The target is an ATP-binding protein from a Clostridiaceae bacterium.

Target sequence: MIKVIYGPKGTGKTKLLVDSANRMAKQAKGTVVFIDDSTKLIYDLSHRIRFVNVSEYPPLNHESFFGFICGILSQDYDIEGIFIDRINFITKENIEEFESFFKKLKVLAENHKTLFFITLNGPAEKMPDFLRQYTE

Starting design, a nanobody, numbered sequentially along the chain: QVQLVESGGGLVQAGGSLRLSCAASGSVSNILYMGWYRQAPGKQRELVAAITYGGSTNYADSVKGRFTISRDNAKNTVYLQMNSLKPGDTAVYYCNLFLFRDGKAYEYWGQGTQVTVSS

The two are predicted to dock like this:
């Protein structure tokens, strides 16, 4: 399953994501992964969560970030959820660049039976149509 | 299975208030969050407010400061207090529940309740 929370900065999306990750980690038998571009949230996350700071690596685009996710999944078959904060801040790309990424991610999520819970920053009135299936 | 039943919608004058309720029944353990979405005719469904099991809240910019989401864990019920209503708040409001159980994520939607704000 892919769940996307889309909206402008400062609407509480990150806090919703962190709290949901912590709750899932309490109930999960396998691994919960949280991906962010800084260490700002590390103390808000349960110690059970595998935190991944992408700023430790060379800059990613949507294609290389997809490969990065595949690398994470290939190493641990017990990953039940992957939480990604502000995905368009990780790659510094326009949201329109992500249509093919989400199509591939859907197949990946189904094959691995993994929840992807993702936040995206953008104006509410400018949400791309392809995101609707992941927000509803 | 899970069922969500919304109530509390209706017609109200601009500046007025309404309180929406959503009761969840069935297999509702391990809730990650509950929320309210709305859809006006010809518009995309949009997130209005969400509340996690731990009590953290998220609000759309257009309703921040006017709407308050809350929950009653004993009743598996979420509420949306809507104050200072504007004609632009006119929509069908849908309850949403997101939970994780037995290694799977599940998402449920209510049937919707109409809110109409007249000038």
């Amino acid at each position: 399953m892919i769940k996307v929370i889309y909206g402008p900065k400062g609407t509480g999306k990150t806090k919703l994501l962190v709290d949901s990750a912590n709750r899932m980690a309490k109930q999960a038998k396998g691994t919960v992964v949280f991906i962010d571009d800084s260490t700002k949230l590390i103390y808000d996350l349960s110690h059970r969560i595998r935190f991944v700071n992408v700023s430790e690596y060379p800059p990613l685009n949507h294609e290389s970030f997809f490969g990065f996710i595949c690398g994470i999944l290939s190493q641990d078959y017990d990953i039940e959820g992957i939480f990604i904060d502000r995905i368009n801040f990780i790659t510094k790309e326009n949201i329109e660049e992500f249509e093919s990424f989400f199509k591939k991610l859907k197949v990946l999520a189904e094959n691995h039976k993994t929840l992807f819970f993702i936040t995206l920053n953008g104006p509410a009135e400018k949400m791309p149509d392809f995101l609707r299936q992941y927000t509803e | 299975q899970v069922q969500l039943v919304e109530s509390g919608g209706g017609l109200v004058q601009a500046g007025g208030s309404l309180r929406l309720s959503c009761a969840a029944s069935g297999s509702v353990s391990n809730i990650l969050y509950m929320g309210w979405y709305r859809q006006a005719p010809g518009k995309q469904r949009e997130l209005v407010a969400a509340i996690t099991y731990g009590g953290s809240t998220n609000y759309a910019d257009s309703v921040k400061g006017r709407f308050t989401i809350s929950r009653d864990n004993a009743k598996n019920t979420v509420y949306l207090q809507m104050n200072s209503l504007k004609p632009g708040d006119t929509a069908v409001y849908y309850c949403n529940l997101f939970l994780f159980r037995d290694g799977k994520a599940y998402e449920y939607w209510g049937q919707g309740t109409q809110v109409t704000v007249s000038s």

Every structure, and every effect on binding described here, comes from a model's prediction and not from a laboratory measurement.

What happens when the first candidate combines two substitutions, G54A in CDR2 and G103R in CDR3?

The pair is predicted to improve binding, so both substitutions carry forward into the new parent. At 103, the starting glycine has only a slight contact with the target's E80 and K113. The arginine forms salt bridges with the target's D78 and E80, two acidic residues in a loop, and also lies against E80. At 54, glycine has no steady contact, and alanine gains only a faint one with the target's D19. The binder's F100 loses its contact with the target's Q27. The likely reason for the gain is opposite charge at 103, although the two substitutions are not tested apart.

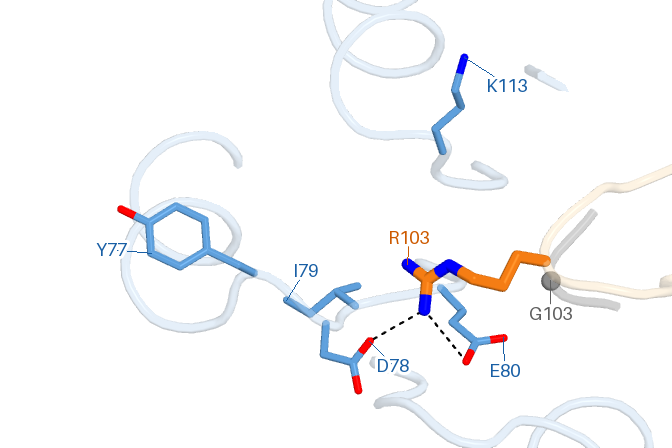
Close-up of G103R, with the old side chain in gray, the new one in orange and the target's Y77, D78, I79, E80 and K113 in blue. Dashes in these pictures mark polar contacts in a single prediction; the description keeps to bonds found in a majority of the models.

Next comes a single substitution in CDR1, I31W. What does a much larger aromatic side chain do here?

Predicted binding stays about the same, and the parent is kept without it. Residue 31 holds the target's R23 through its own backbone, and that hydrogen bond is present with either side chain. Elsewhere the contacts shift: the binder's R103 gives up its salt bridge with the target's D78 and gains hydrogen bonds to the backbone of the target's H112 and K113, while the binder's N30 loses a hydrogen bond to the target's Q27. Since the main contact at 31 belongs to the backbone, the identity of the side chain probably matters little.

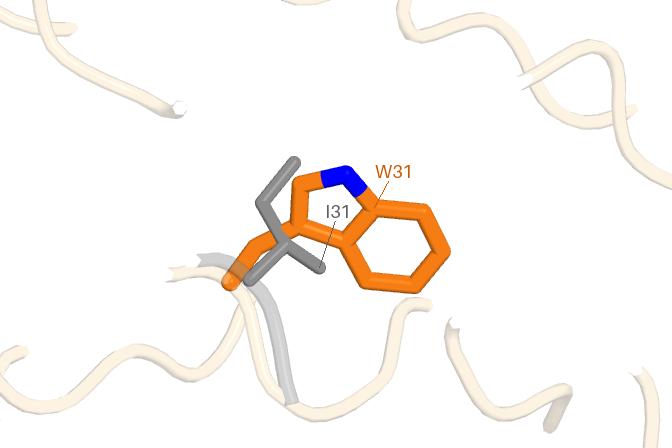
Close-up of I31W, where no target residue is close enough to be drawn.

In CDR2, N58A replaces a polar side chain with a small nonpolar one. Is that a gain or a loss?

This substitution is predicted to improve binding, and A58 joins the parent. In the parent, the side chain of N58 makes a hydrogen bond to the backbone of the target's T11 and rests on the target's G12. Alanine gives up the hydrogen bond but keeps the contact with G12, and the binder's A50 now touches the target's L16. The binder's Y37 also loses a hydrogen bond to the backbone of the target's T135. One inference is that burying the polar asparagine costs more than its hydrogen bond returns.

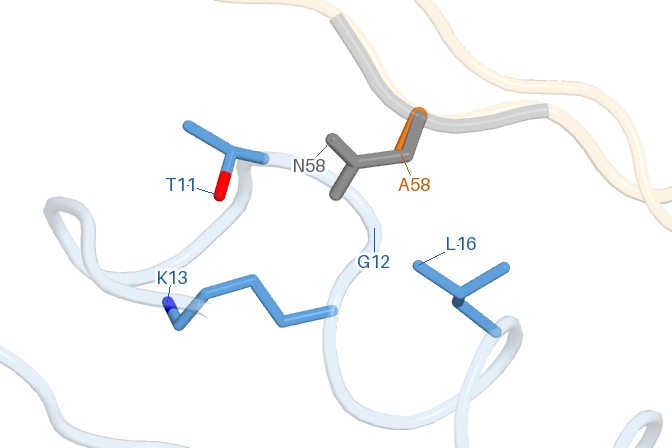
Close-up of N58A with the target's T11, G12, K13 and L16.

Now three substitutions arrive together: A50V in CDR2, and F100M and E107K in CDR3. How does this candidate compare with the parent?

The predicted effect is negative, and none of the three is kept. V50 still sits against the target's L16, as A50 does. F100 touches the target's M24, Q27, A28 and E80, whereas M100 reaches only M24. E107 has a salt bridge with the target's K3; K107 loses it and instead meets M1 and E136 of the target, with a hydrogen bond to the backbone of E136. The binder's Y33 and Y37 pick up contacts, evidently without making up the difference. Placing a positive charge where a negative one pairs with K3 is a plausible cause, but the candidate does not isolate it.

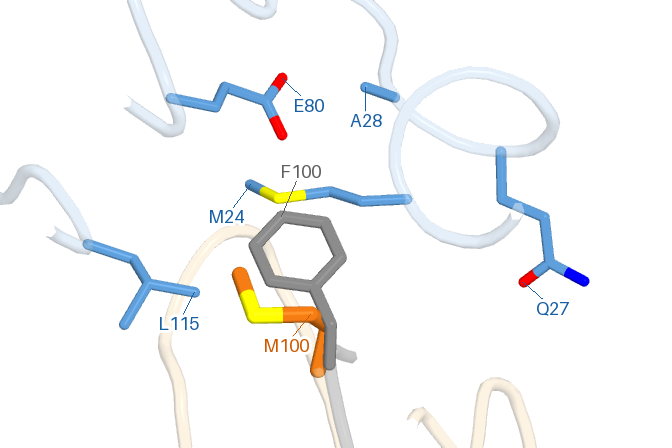
Close-up of F100M with the target's M24, Q27, A28, E80 and L115.

What if two neighbors in CDR2 change at once, T52Y and Y53N?

Together they are predicted to impair binding severely, and the parent stands. There, T52 lies against the target's L16 and D19 and hydrogen-bonds to D19, while Y53 lies against the target's R23. For the candidate, the model settles on no reliable placement, so its new contacts cannot be read. A bulky tyrosine in place of a small threonine may be hard to fit, but the two effects remain tangled.

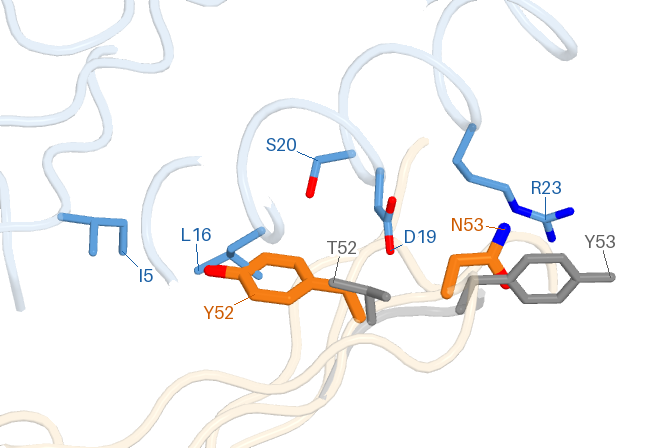
Close-up of T52Y and Y53N, laid onto the earlier design's pose, with the target's I5, L16, D19, S20 and R23.

F98W, in CDR3, swaps one aromatic residue for a larger one. Does the extra surface help?

Predicted binding drops sharply, and F98 stays in the parent. The phenylalanine sits among M1, K3, L115 and F117 on the target's strands. Tryptophan keeps the first three but loses F117, and the binder's E107 no longer lies against K3. The larger side chain is probably too big for this spot.

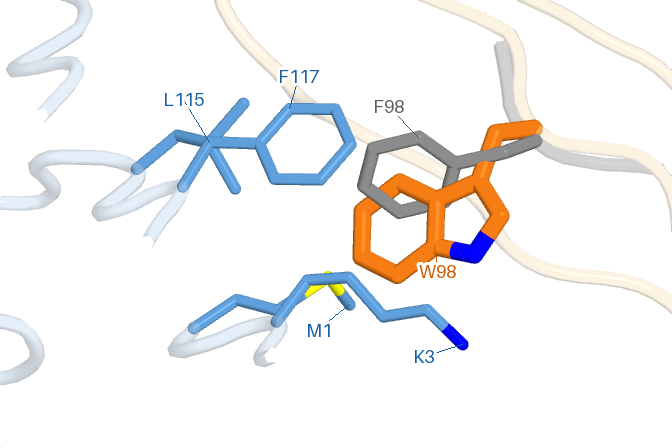
Close-up of F98W with the target's M1, K3, L115 and F117.

At the end of CDR2, Y59S removes a large aromatic side chain. How much is that side chain worth?

Very little, it seems: binding is predicted to be about unchanged, and the parent keeps Y59. The listed contact at this position is a hydrogen bond between the binder's backbone and the backbone of the target's T11. Serine preserves it, which fits a position whose side chain contributes little.

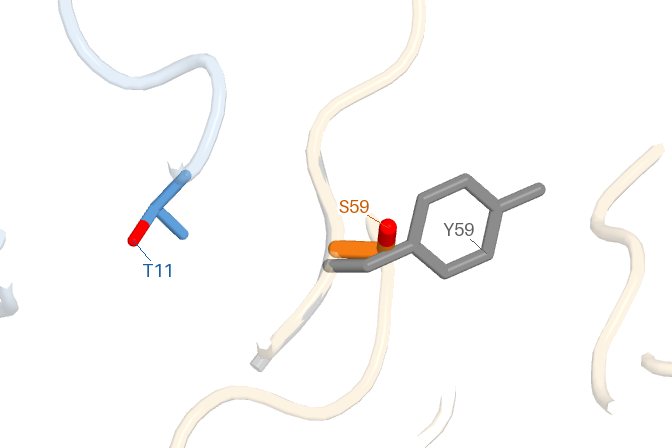
Close-up of Y59S with the target's T11.

Consider Y33Q in CDR1 paired with A58V in CDR2. Where does this candidate land?

It is predicted to impair binding, and neither substitution is carried forward. Y33 touches the target's L16 and F117; Q33 retains only L16. V58 keeps the contact with the target's G12 and adds L16, but the binder's A50 loses L16. Also gone are the backbone hydrogen bond from the binder's Y59 to T11 and the contact between the binder's E107 and K3. Trading an aromatic side chain for a polar one beside F117 may be part of the cause, though the pair cannot be separated.

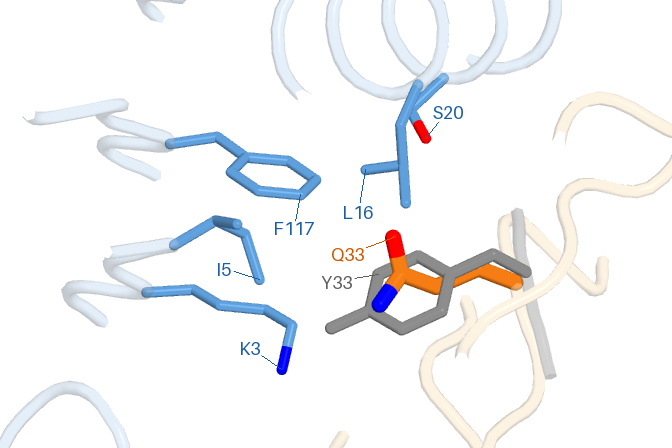
Close-up of Y33Q with the target's K3, I5, L16, S20 and F117.

N30D, in CDR1, changes little in size but adds a negative charge. What follows?

The predicted effect is negative, so the parent retains N30. This is not obvious from position 30 itself: N30 rests on the target's Q27, and D30 does the same while adding a hydrogen bond to it. Other contacts move both ways. The binder's S29 gains a backbone hydrogen bond to R23, but the binder's R103 loses its salt bridge with D78 and the binder's R45 loses its contact with E136. These contacts do not clearly explain the result.

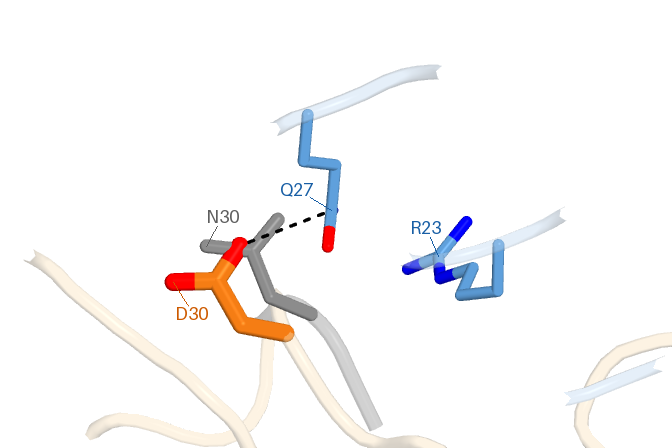
Close-up of N30D with the target's R23 and Q27.

Also in CDR1, L32D puts a charged side chain in place of a greasy one. Can it find new partners?

It finds one, yet binding is predicted to be much weaker, and L32 remains in the parent. The leucine lies against S20, R23 and M24 on a target helix. The aspartate gains a hydrogen bond to S20 but loses M24, and the binder's Y33 and Y37 lose contacts with L16 and K3. The likeliest reason is that a charged side chain is a poor replacement for a hydrophobic one beside M24.

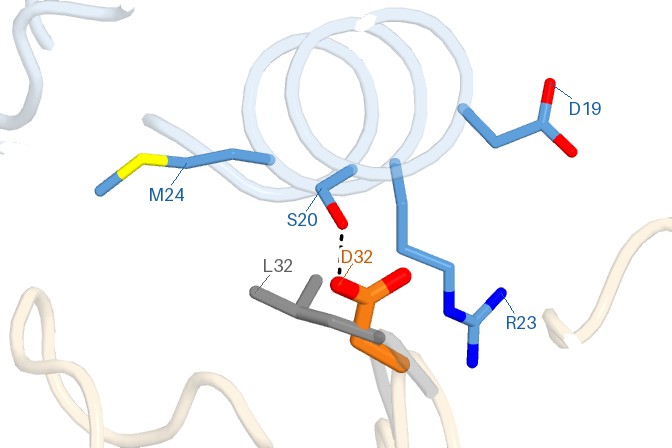
Close-up of L32D with the target's D19, S20, R23 and M24.

What becomes of the parent when N30D is combined with two CDR2 substitutions, T52I and S56V?

The trio is predicted to impair binding by a wide margin, and the parent is unchanged. In that parent, T52 and S56 both hydrogen-bond to the target's D19, and N30 rests on Q27. No dependable pose emerges for the candidate, so its contacts stay unknown. Isoleucine and valine have no polar group to offer D19, which may matter. N30D alone is already predicted to be harmful, but less so than this combination.

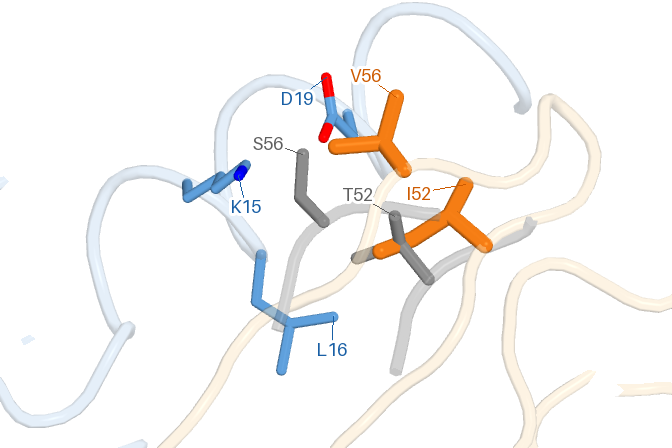
Close-up of T52I and S56V with the target's K15, L16 and D19.

Three more substitutions come as a set: I31V in CDR1, with F100Y and Y106Q in CDR3. What is the result?

The set is predicted to improve binding, and all three enter the parent. V31 keeps the backbone hydrogen bond to the target's R23. F100 touches M24, Q27, A28 and E80; Y100 holds on to M24 and E80 and adds a hydrogen bond to E80. Y106 has only a marginal contact with the target's M1, and Q106 has no steady one, while the neighboring A105 now lies against M1. Tyrosine's added polar group suits the acidic E80, a reasonable inference for the gain, but the set leaves the credit undivided.

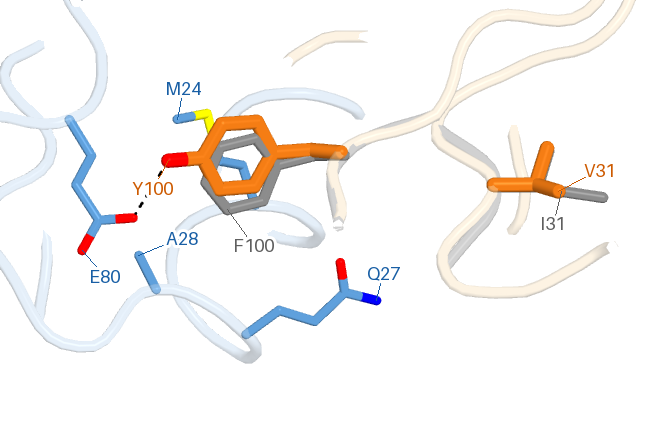
Close-up of F100Y and I31V with the target's M24, Q27, A28 and E80.

Now CDR3 takes three substitutions: Y100R, A105G and E107D. Does an arginine serve position 100 as well as a tyrosine?

Not in this company: the candidate is predicted to bind far less well, and the parent holds. R100 forms a salt bridge with the target's E80 and still touches M24, but the aromatic ring is gone. G105 is left with only weak contacts to M1 and L115. D107 keeps the salt bridge with K3 but, being shorter, loses M1. Lost nonpolar contact is a likely factor, with no way to say which substitution costs most.

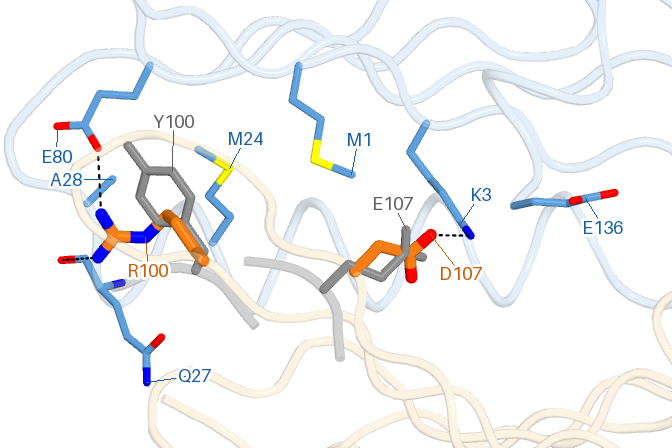
Close-up of Y100R and E107D with the target's M1, K3, M24, Q27, A28, E80 and E136.

Y59Q puts a polar, non-aromatic side chain at the end of CDR2. What changes?

Almost nothing in predicted binding, and the parent stays with Y59. Glutamine, like tyrosine, leaves the backbone hydrogen bond to the target's T11 in place. Because that bond does not involve the side chain, tolerance here is unsurprising.

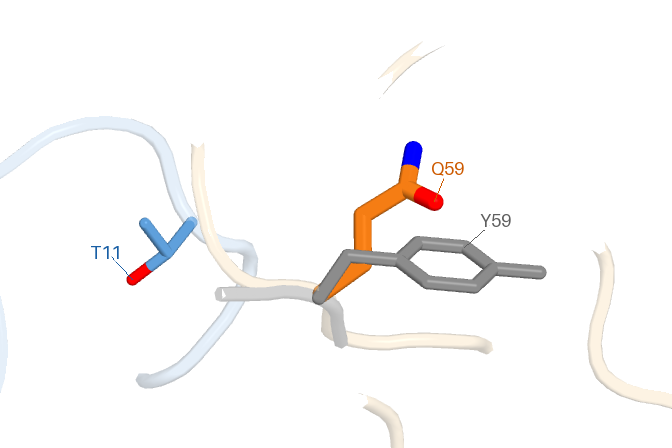
Close-up of Y59Q with the target's T11.

What does a candidate with N30G in CDR1, A58N in CDR2 and R103G in CDR3 show?

Its predicted effect is negative, and nothing is adopted. N30 rests on the target's Q27 and hydrogen-bonds to it; G30 has only faint contacts there. N58 regains a hydrogen bond to the backbone of T11 and adds one to that of G12. G103 loses the salt bridges with D78 and E80. Losing that charge pairing probably hurts, but three substitutions share the outcome.

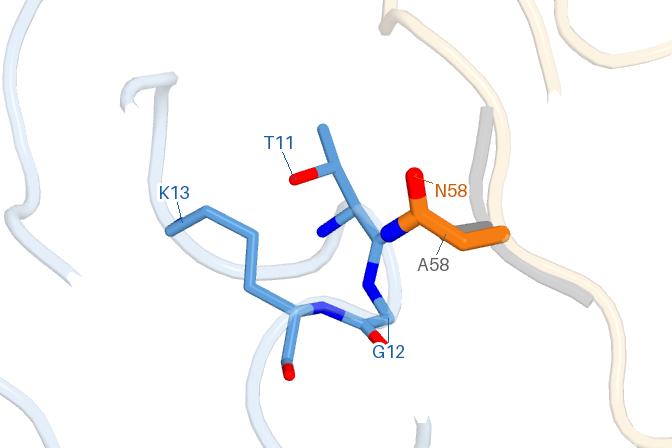
Close-up of A58N with the target's T11, G12 and K13.

And if only A58N and R103G are made, with N30 left alone?

This pair, too, is predicted to impair binding, and the parent is retained. N58 again hydrogen-bonds to the backbone of T11, while G103 has no steady target contact at all. The binder's A50 loses L16 and its L32 loses S20. The decline therefore does not require N30G. The missing salt bridges are the likeliest reason, though the pair does not prove it.

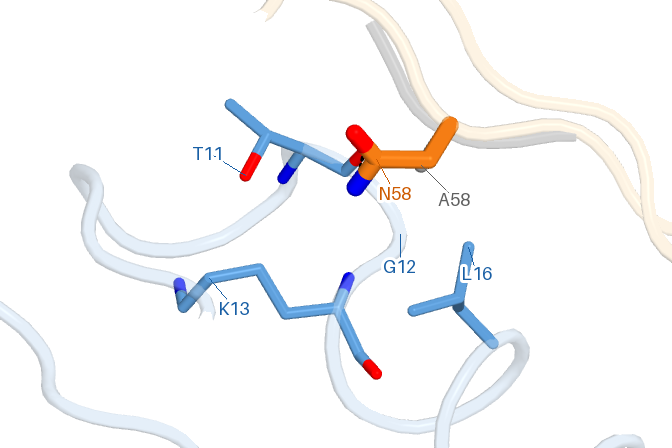
Close-up of A58N with the target's T11, G12, K13 and L16.

F98L offers CDR3 a smaller, non-aromatic hydrophobe. Is an aromatic ring necessary at 98?

Apparently not: predicted binding is about the same, and the parent keeps F98. Leucine still touches the target's M1 and F117, though it loses K3 and L115, and the binder's Q44 gains a contact with R132. Leucine is hydrophobic and no bulkier than phenylalanine, which may be enough here.

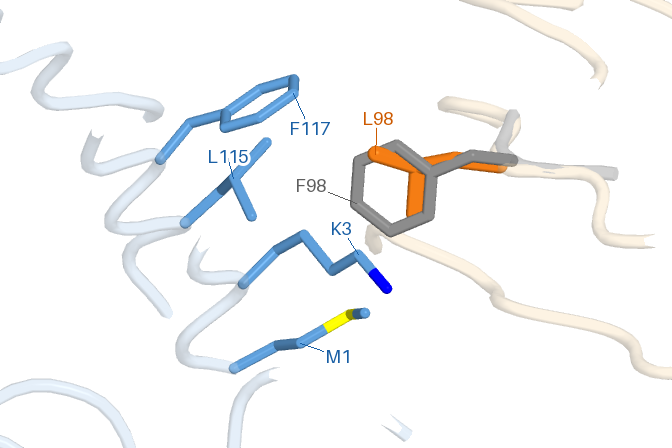
Close-up of F98L with the target's M1, K3, L115 and F117.

The best design is therefore the last parent, which differs from the start by I31V, G54A, N58A, F100Y, G103R and Y106Q. It is predicted to bind far better than the starting design, in a confidently modelled pose.

Final sequence: QVQLVESGGGLVQAGGSLRLSCAASGSVSNVLYMGWYRQAPGKQRELVAAITYAGSTAYADSVKGRFTISRDNAKNTVYLQMNSLKPGDTAVYYCNLFLYRDRKAQEYWGQGTQVTVSS

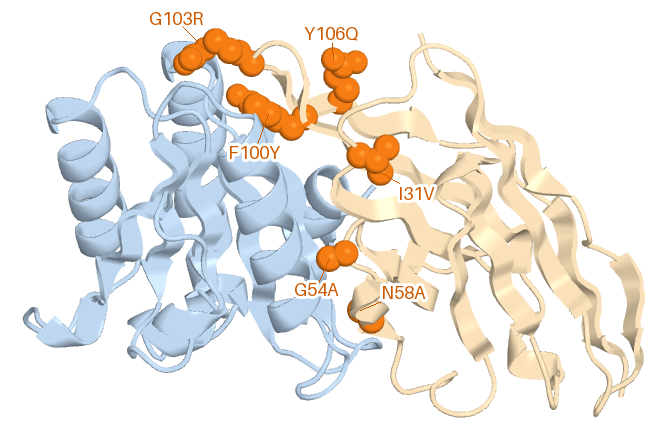
The whole final complex, with the target in pale blue, the binder in pale orange and the side chains that differ from the start as orange spheres.

What, then, does this target want from a binder? Along its helix, the predictions favor a hydrophobic L32 near M24; an aspartate there is costly by itself. They also favor N30 over aspartate beside Q27. T52 and S56 offer polar groups to D19, and their replacements fare badly, though only in combinations. Y33 looks useful against L16 and F117, with the same caution.

At the target's T11 and G12, a small alanine at 58 is favored over asparagine, while valine is tested only alongside Y33Q. Positions 31 and 59 work through their backbones, so their side chains appear fairly free to vary.

On the strands, position 98 wants a hydrophobe no larger than phenylalanine: leucine is tolerated, tryptophan is not. E107 suits K3 by charge, and both of its replacements appear in losing groups.

Facing the acidic D78 and E80, the predictions favor arginine at 103 and tyrosine at 100, although every test of either involves other substitutions. What to avoid is clearer: a charge in place of leucine at 32, excess bulk at 98, and the assumption that a new hydrogen bond or salt bridge must pay for the contacts it displaces.